Target, the phosphocarrier protein HPr: MSEATRTVTVASSSGLHARPASLFVQTVTASGHQVTIAKGDKSVNAASILGLLGLGVNTGDEVVLTVSGDDAETTADSLVEFLTTDHDVA

Starting binder, a 122-residue nanobody: QVQLQESGGGLVQAGGSLRLSCAVSGSIFSRSTMGWYRQAPGKQREFVASIFIFGVARYRDSVKGRFTISRDNAKNTVYLQMNSLKPEDTAVYYCNARVRDPSRRYGFYDYWGQGTQVTVSS

Predicted structure:
């Protein structure tokens, strides 16, 4: 069982609220991996929209991702790209 | 070496449809965010659509509802279905693969195709 950890600064203008949060949960769910996202001392299941919204991640906040499972590094890298993309601008 | 080859461009009347394809050689497809960009004469290259490895898609506002990006991981190919085409969609369309640069904390490499011409007549 492999595990990958990434520290990442969130780029979306809305942080992880509204549409970016919905898309992030969709991505985590589609990956099939167990993912934890943490801000400071609080951590939540990244597949939980309510948990994610309750974490209160704003633009420029630093979060820690923990991805578990086979090929966790690839999923972790994809989630970093997601979080560093501004989903409020197209 | 990594090569991206676009196909499916051409001349079409306004209101028509085209489907662009981009085949990717090499081993990068499964870890790449795939995208389409376009460039009209005298203008800067602009984002059209992208799709993350787990299927979340993003679109330029002016193409939302008309264009659909999809990927076929078994064929290492990304597609752009373009419906309800307008003369302003006329451009060279470029395929893009974005891949993690492991030498940088948040860095990525971009790979580009040669482009395929799309011309929409009124």
């Amino acid at each position: 069982m492999s595990e990958a950890t990434r520290t990442v600064t969130v780029a979306s203008s809305s942080g992880l609220h509204a549409r970016p949060a919905s898309l992030f949960v969709q991505t985590v769910t589609a990956s099939g991996h167990q993912v934890t996202i943490a801000k400071g001392d609080k951590s939540v299941n990244a597949a939980s929209i309510l948990g994610l919204l309750g974490l209160g991640v704003n633009t420029g906040d630093e979060v820690v991702l923990t991805v578990s499972g086979d090929d966790a590094e690839t999923t972790a890298d994809s989630l970093v790209e997601f979080l560093t993309t501004d989903h409020d601008v197209a | 070496q990594v090569q991206l080859q676009e196909s499916g461009g051409g001349l079409v009347q306004a209101g028509g449809s085209l489907r662009l394809s981009c085949a990717v050689s090499g081993s990068i497809f499964s870890r790449s965010t795939m995208g389409w960009y376009r460039q009209a004469p005298g203008k800067q290259r602009e984002f059209v659509a992208s799709i993350f490895i787990f299927g979340v898609a993003r679109y330029r506002d002016s193409v939302k509802g008309r264009f659909t990006i999809s990927r076929d991981n078994a064929k290492n190919t990304v597609y752009l279905q373009m419906n309800s085409l307008k003369p302003e969609d006329t451009a060279v369309y470029y395929c893009n693969a974005r891949v993690r640069d492991p030498s940088r904390r948040y860095g990525f490499y971009d790979y580009w195709g040669q482009g395929t011409q799309v011309t929409v007549s009124s």

The site is a largely helical face of HPr. One helix supplies Leu23, Gln26, Thr27, Ala30 and Ser31, and another supplies Thr75, Asp77, Ser78, Val80, Glu81 and Thr84, leading into a loop with Thr85 and His87. The nanobody's CDR2 spans both helices and reaches the loop, while CDR3 lies mainly along the second helix. Numbering is sequential along each chain and follows no antibody scheme.

All structures and binding effects here are computed, and only experiments could confirm them. Each mutant is built on the working design, the best so far, and is compared with it.

R100H changes the binder's CDR3 Arg100, which forms a salt bridge with the target's Asp77 but also sits near its positively charged Arg6. Predicted affinity is about the same, and the mutation is not kept. Histidine hydrogen-bonds to Asp77 and rests against it, so losing the salt bridge may be offset by relief from the like charge.

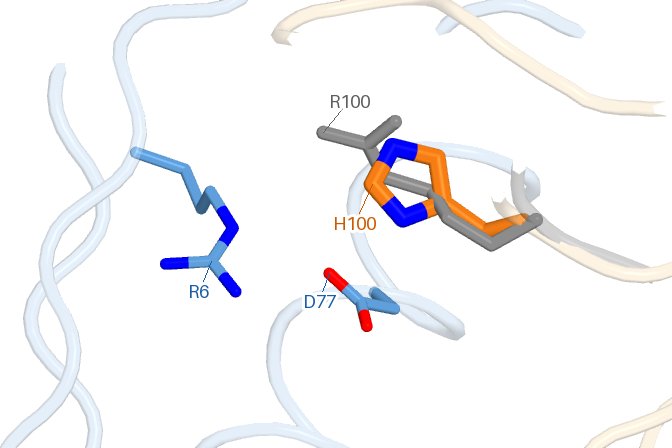
R100H near the target's Arg6 and Asp77, with the old side chain gray, the new one orange and target residues blue. Each close-up shows one of several predicted models, with close polar atoms joined by dashes; the text follows the consensus of the predictions, so the two can differ.

F54L replaces the CDR2 ring that lies across the target's Thr27, Ala30, Ser31, Thr75 and Ser78. It is predicted to diminish binding sharply, and no reliable bound arrangement emerges. Leucine is also hydrophobic, but it probably lacks the breadth to cover both helices.

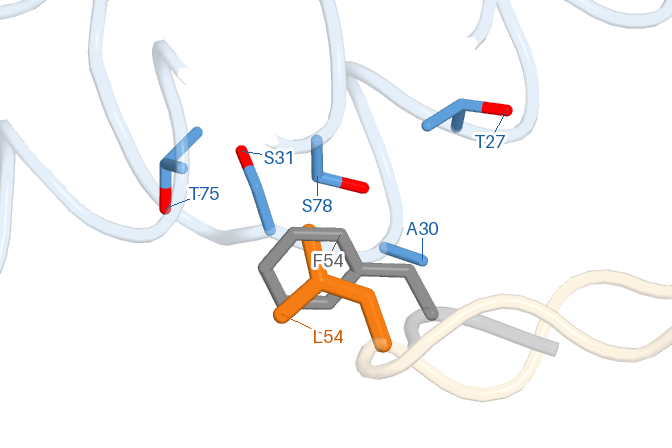
F54L with the target's Thr27, Ala30, Ser31, Thr75 and Ser78.

R98S shortens the binder's Arg98, a CDR3 residue that leans on the target's Glu81. This mutant comes out behind in the prediction. Serine makes no consistent contact with HPr, presumably being too short, and it removes a positive charge from beside an acidic residue.

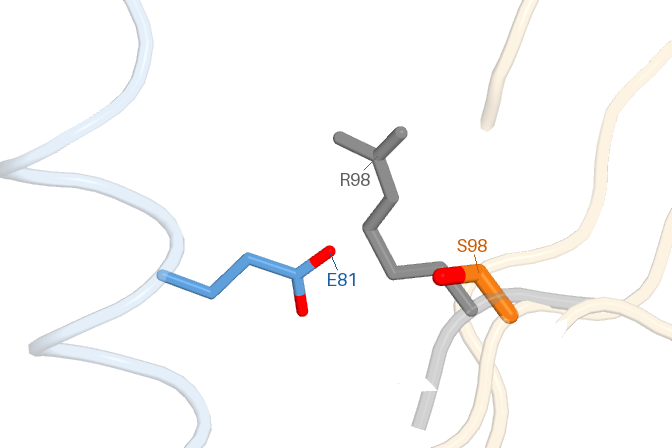
R98S beside the target's Glu81.

F52N puts a small amide in place of CDR2 Phe52, which touches the target's Glu81, Phe82 and His87. Predicted affinity is higher, and the mutant becomes the working design. Asn52 gives up those contacts and hydrogen-bonds to the target's Thr27. Elsewhere, the binder's Arg98 gains a salt bridge with Glu81, and its Arg58 takes over the target's Leu23 from Val56. Removing the ring may let the neighbouring side chains settle more closely.

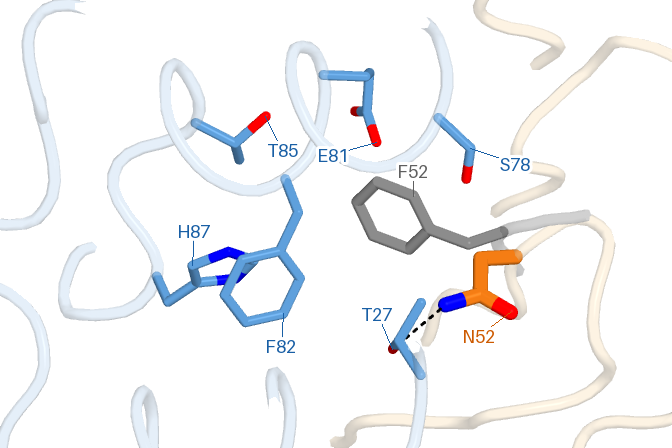
F52N among the target's Thr27, Glu81, Phe82 and His87.

P102S alters CDR3 at Pro102, which has no lasting contact with the target. The prediction is essentially unchanged, so proline stays. Serine makes no steady contact either, and any added freedom in the loop brings no evident benefit here.

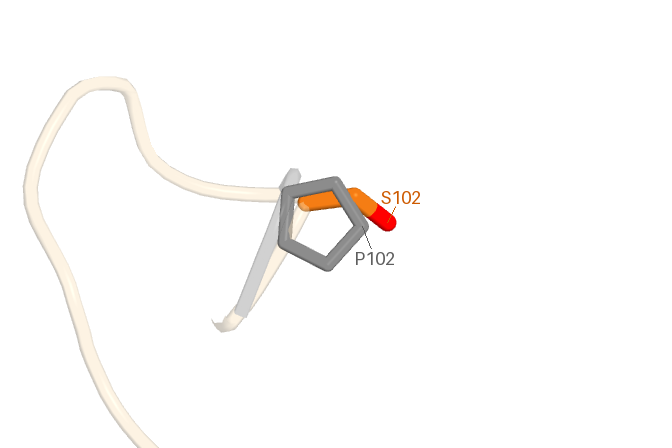
P102S, with no target residue close enough to be drawn.

R100H is now tested alongside Asn52, in a design where Arg100 still pairs with the target's Asp77. This time it comes out ahead in the prediction and is carried forward. His100 sits against the target's Asp77 and Val80. The binder's Arg58 gains a hydrogen bond to the backbone of HPr's His87, and its Tyr106 and Phe108 engage HPr's Thr84, although the Arg98 salt bridge is lost. A compact ring may suit the helix surface better once F52N has adjusted the fit.

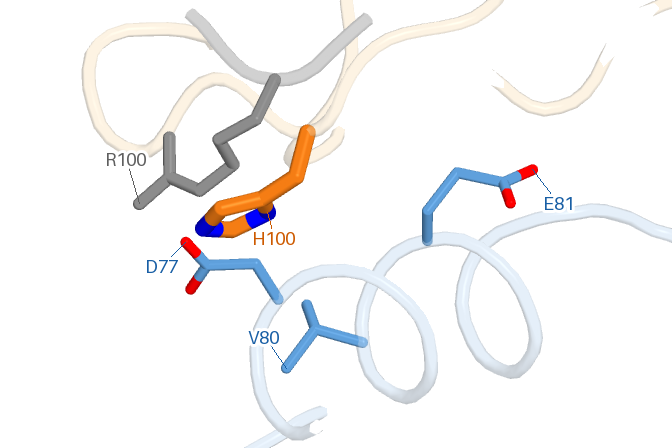
R100H with the target's Asp77, Val80 and Glu81.

F54Y adds a hydroxyl to the binder's Phe54, which in the F52N/R100H working design covers the target's Thr27, Ala30, Ser31 and Thr75. Predicted affinity is much lower. Tyrosine keeps most of the packing and even hydrogen-bonds to Thr75, but the binder loses the Arg58 bond to the His87 backbone and a salt bridge from framework Asp61 to the target's Arg19. Accommodating the hydroxyl seems to disturb distant parts of the interface.

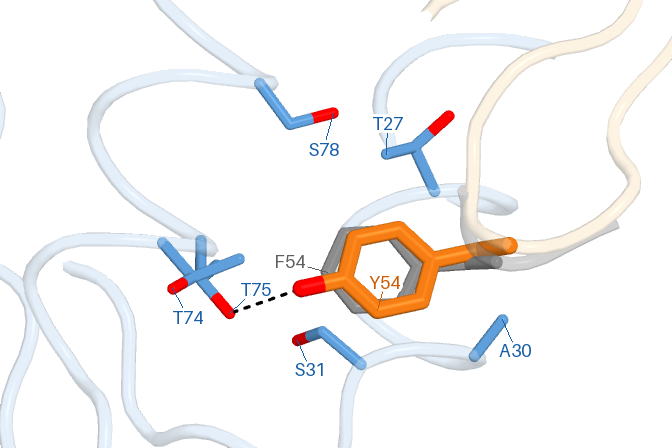
F54Y with the target's Thr27, Ala30, Ser31 and Thr75.

R58I swaps out CDR2 Arg58, which touches the target's Leu23 and His87 and hydrogen-bonds to both the side chain and backbone of His87. The swap is predicted to diminish binding. Isoleucine still touches Leu23 and His87 but has no side-chain donor, suggesting that packing alone cannot stand in for arginine's polar tip.

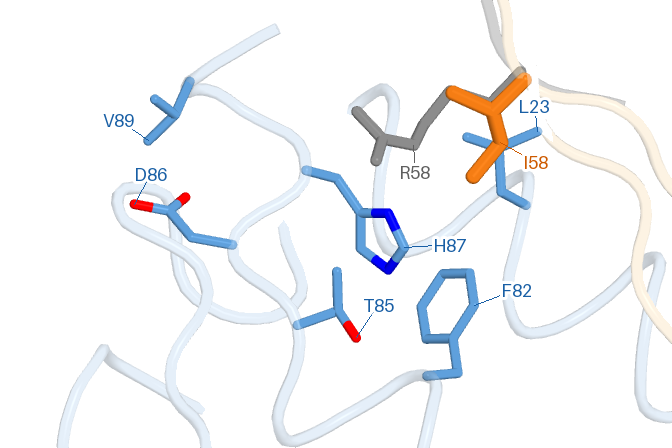
R58I near the target's Leu23 and His87.

R98L changes the binder's Arg98, which now lies against the target's Glu81 and hydrogen-bonds to its Thr85. The mutant falls far behind in the prediction, with no dependable placement on HPr. Leucine is shorter and wholly nonpolar, a likely mismatch for a carboxylate and a hydroxyl.

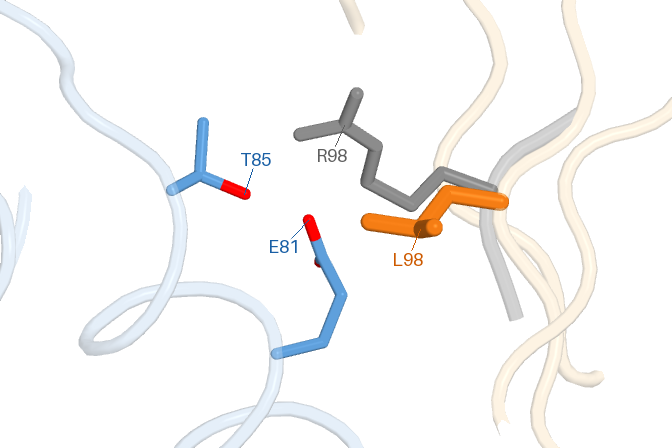
R98L, overlaid on the working design's pose, with the target's Glu81 and Thr85.

N52Y puts an aromatic ring where the binder's Asn52 hydrogen-bonds to the target's Thr27. A large drop in affinity is predicted. Tyrosine touches the target's Phe82 instead, while the binder's Phe54 loses Thr27 and its Arg98 loses the bond to Thr85. The bulk probably pushes these neighbours out of place.

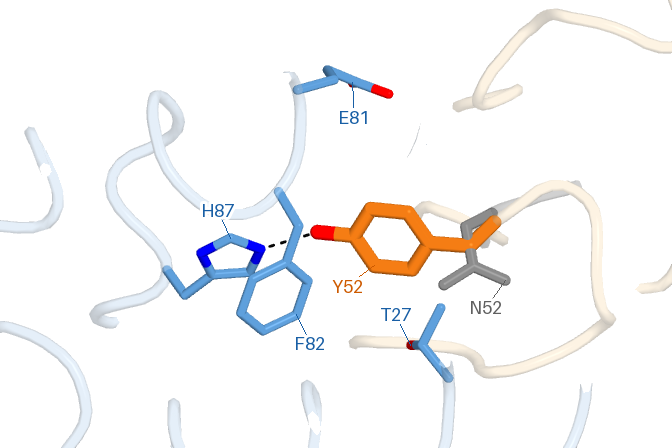
N52Y among the target's Thr27, Glu81, Phe82 and His87.

R98N offers a neutral amide in place of the arginine that reaches the target's Glu81 and Thr85. Binding is predicted to diminish greatly, and the complex cannot be modelled with confidence. Taken with serine and leucine, this suggests that the position needs arginine's length, its charge or both.

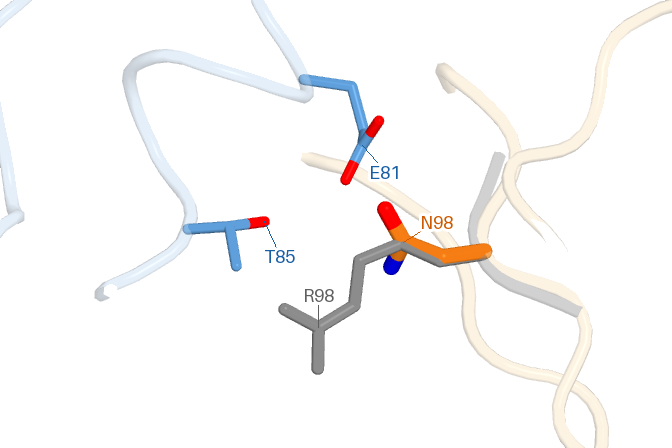
R98N, overlaid on the working design's pose, with the target's Glu81 and Thr85.

R58Q substitutes glutamine for the arginine that rests on the target's Leu23 and bonds to its His87. Predicted affinity is lower. Glutamine retains only Leu23, the binder shifts on the target, and CDR3 loses its contacts with HPr's Thr84. Although polar, glutamine is apparently too short or wrongly shaped to hold His87.

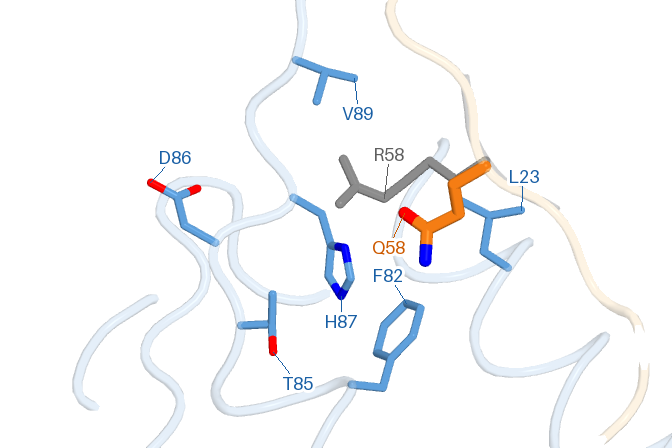
R58Q near the target's Leu23 and His87.

F54L is tried on the F52N/R100H design, again replacing the ring over the target's Thr27, Ala30, Ser31 and Thr75. It comes out far behind in the prediction and yields no trustworthy binding mode. The mutations made since the start do not appear to have eased the need for a broad, flat side chain.

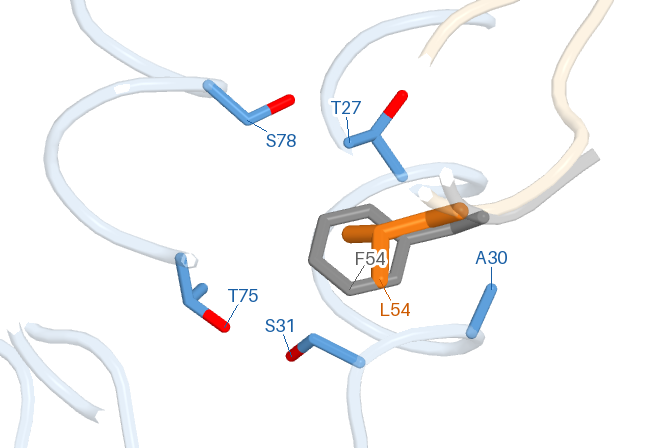
F54L with the target's Thr27, Ala30, Ser31, Thr75 and Ser78.

N52H exchanges the binder's Asn52, the hydrogen-bond partner of the target's Thr27, for a polar ring. This is predicted to diminish binding severely. Histidine touches the target's Thr27 and Ser78 and bonds to the Ser78 backbone, but the binder's Phe54 loses Thr27, as it does with N52Y. Even a small ring seems to crowd this spot.

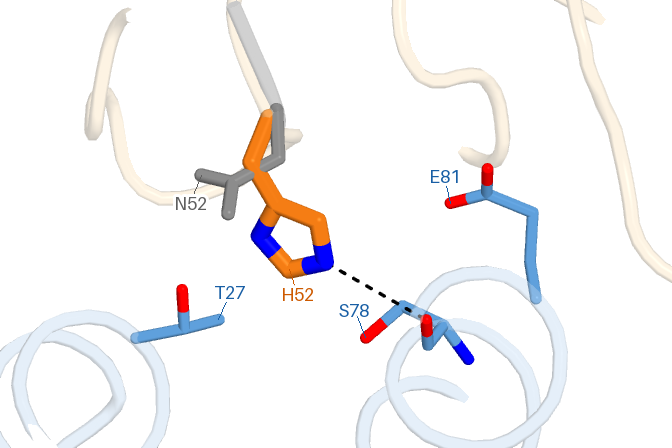
N52H with the target's Thr27, Ser78 and Glu81.

F54H places a smaller, polar ring where the binder's Phe54 meets the target's Thr27, Ala30, Ser31 and Thr75. Predicted affinity is far lower, and the model finds no convincing way to seat the nanobody. Flatness is evidently insufficient, and phenylalanine's size and nonpolar face probably both matter.

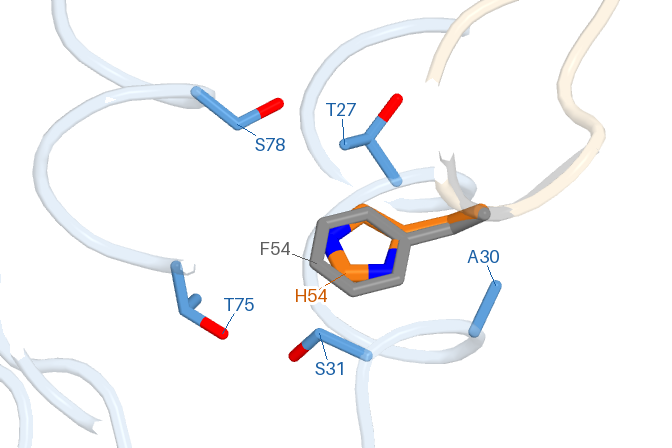
F54H, overlaid on the working design's pose, with the target's Thr27, Ala30, Ser31 and Thr75.

V56P changes CDR2 Val56, which touches the target's Gln26. The prediction puts this mutant far behind. Proline spreads onto the target's Thr27 and Ala30 as well, but the binder's Asn52 and Phe54 both lose Thr27, and its Arg98 loses Thr85. Proline's constrained backbone may reshape the loop at the expense of more useful contacts.

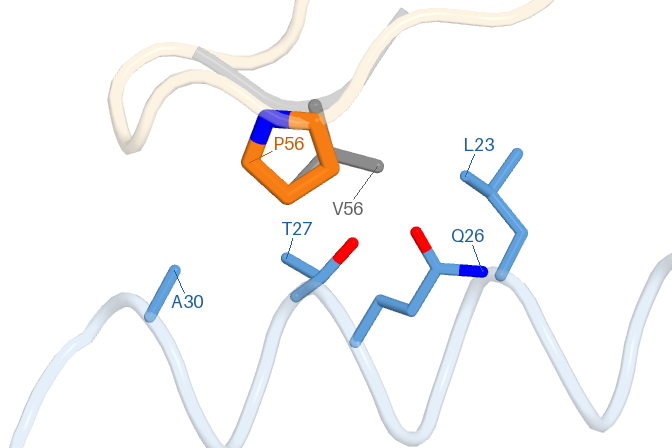
V56P near the target's Leu23, Gln26, Thr27 and Ala30.

P102S is tested on the F52N/R100H design, where CDR3 Pro102 still has no steady partner on HPr. Here it is predicted to boost binding, and it joins the working design. Ser102 makes no steady contact itself, but the binder's His100 gains the target's Glu81 while its Tyr106 loses a backbone bond to Thr84. The contacts do not clearly explain the gain, though a more flexible loop might seat His100 better.

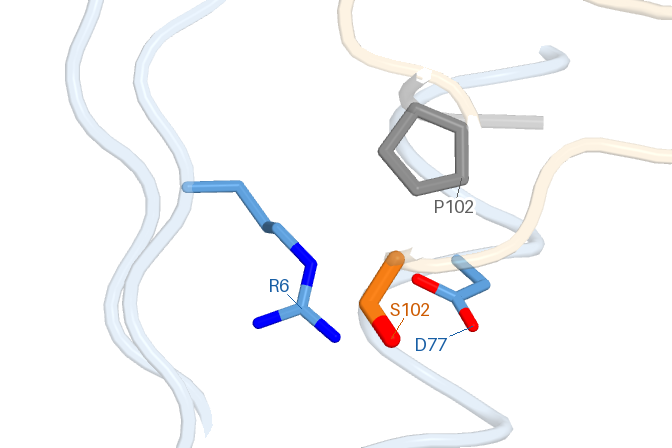
P102S, with the earlier binder overlaid on the new pose, near the target's Arg6 and Asp77.

The best design overall is F52N/R100H/P102S, which has a confidently modelled interface and a much higher predicted affinity than the starting nanobody.

Its sequence: QVQLQESGGGLVQAGGSLRLSCAVSGSIFSRSTMGWYRQAPGKQREFVASINIFGVARYRDSVKGRFTISRDNAKNTVYLQMNSLKPEDTAVYYCNARVHDSSRRYGFYDYWGQGTQVTVSS

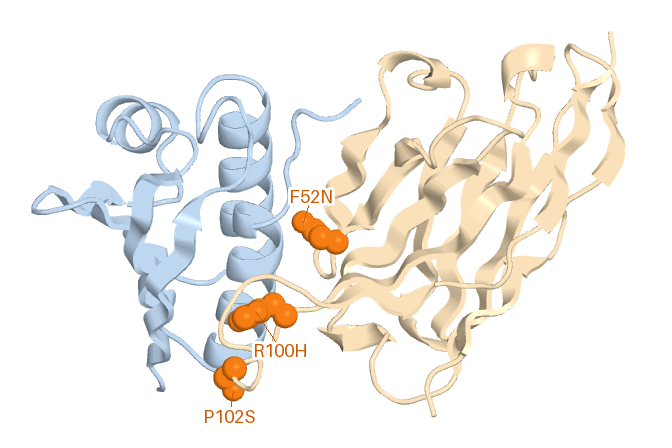
The whole complex, with HPr pale blue, the nanobody pale orange and the side chains changed by F52N/R100H/P102S as orange spheres.

The predictions favor an interface carried by the binder's Phe54, Arg58 and Arg98. Position 54 calls for an unsubstituted, nonpolar ring over the target's Thr27, Ala30, Ser31 and Thr75. Position 58 calls for a long hydrogen-bond donor that lies along the target's Leu23 and holds His87, and position 98 for a long, basic side chain that reaches its Glu81 and Thr85. Beside these, a small amide at binder position 52 suits HPr's Thr27. Histidine at 100, against the target's Asp77, Val80 and Glu81, and serine at 102 are favored only once earlier mutations are present, so a neutral mutation can be worth retesting after its surroundings change.

The predictions argue against rings at binder position 52, leucine or polar rings at 54, proline at 56, and shorter, uncharged replacements for the arginines at 58 and 98. On this surface, a new contact tends to be a poor trade when it dislodges the neighbouring ones.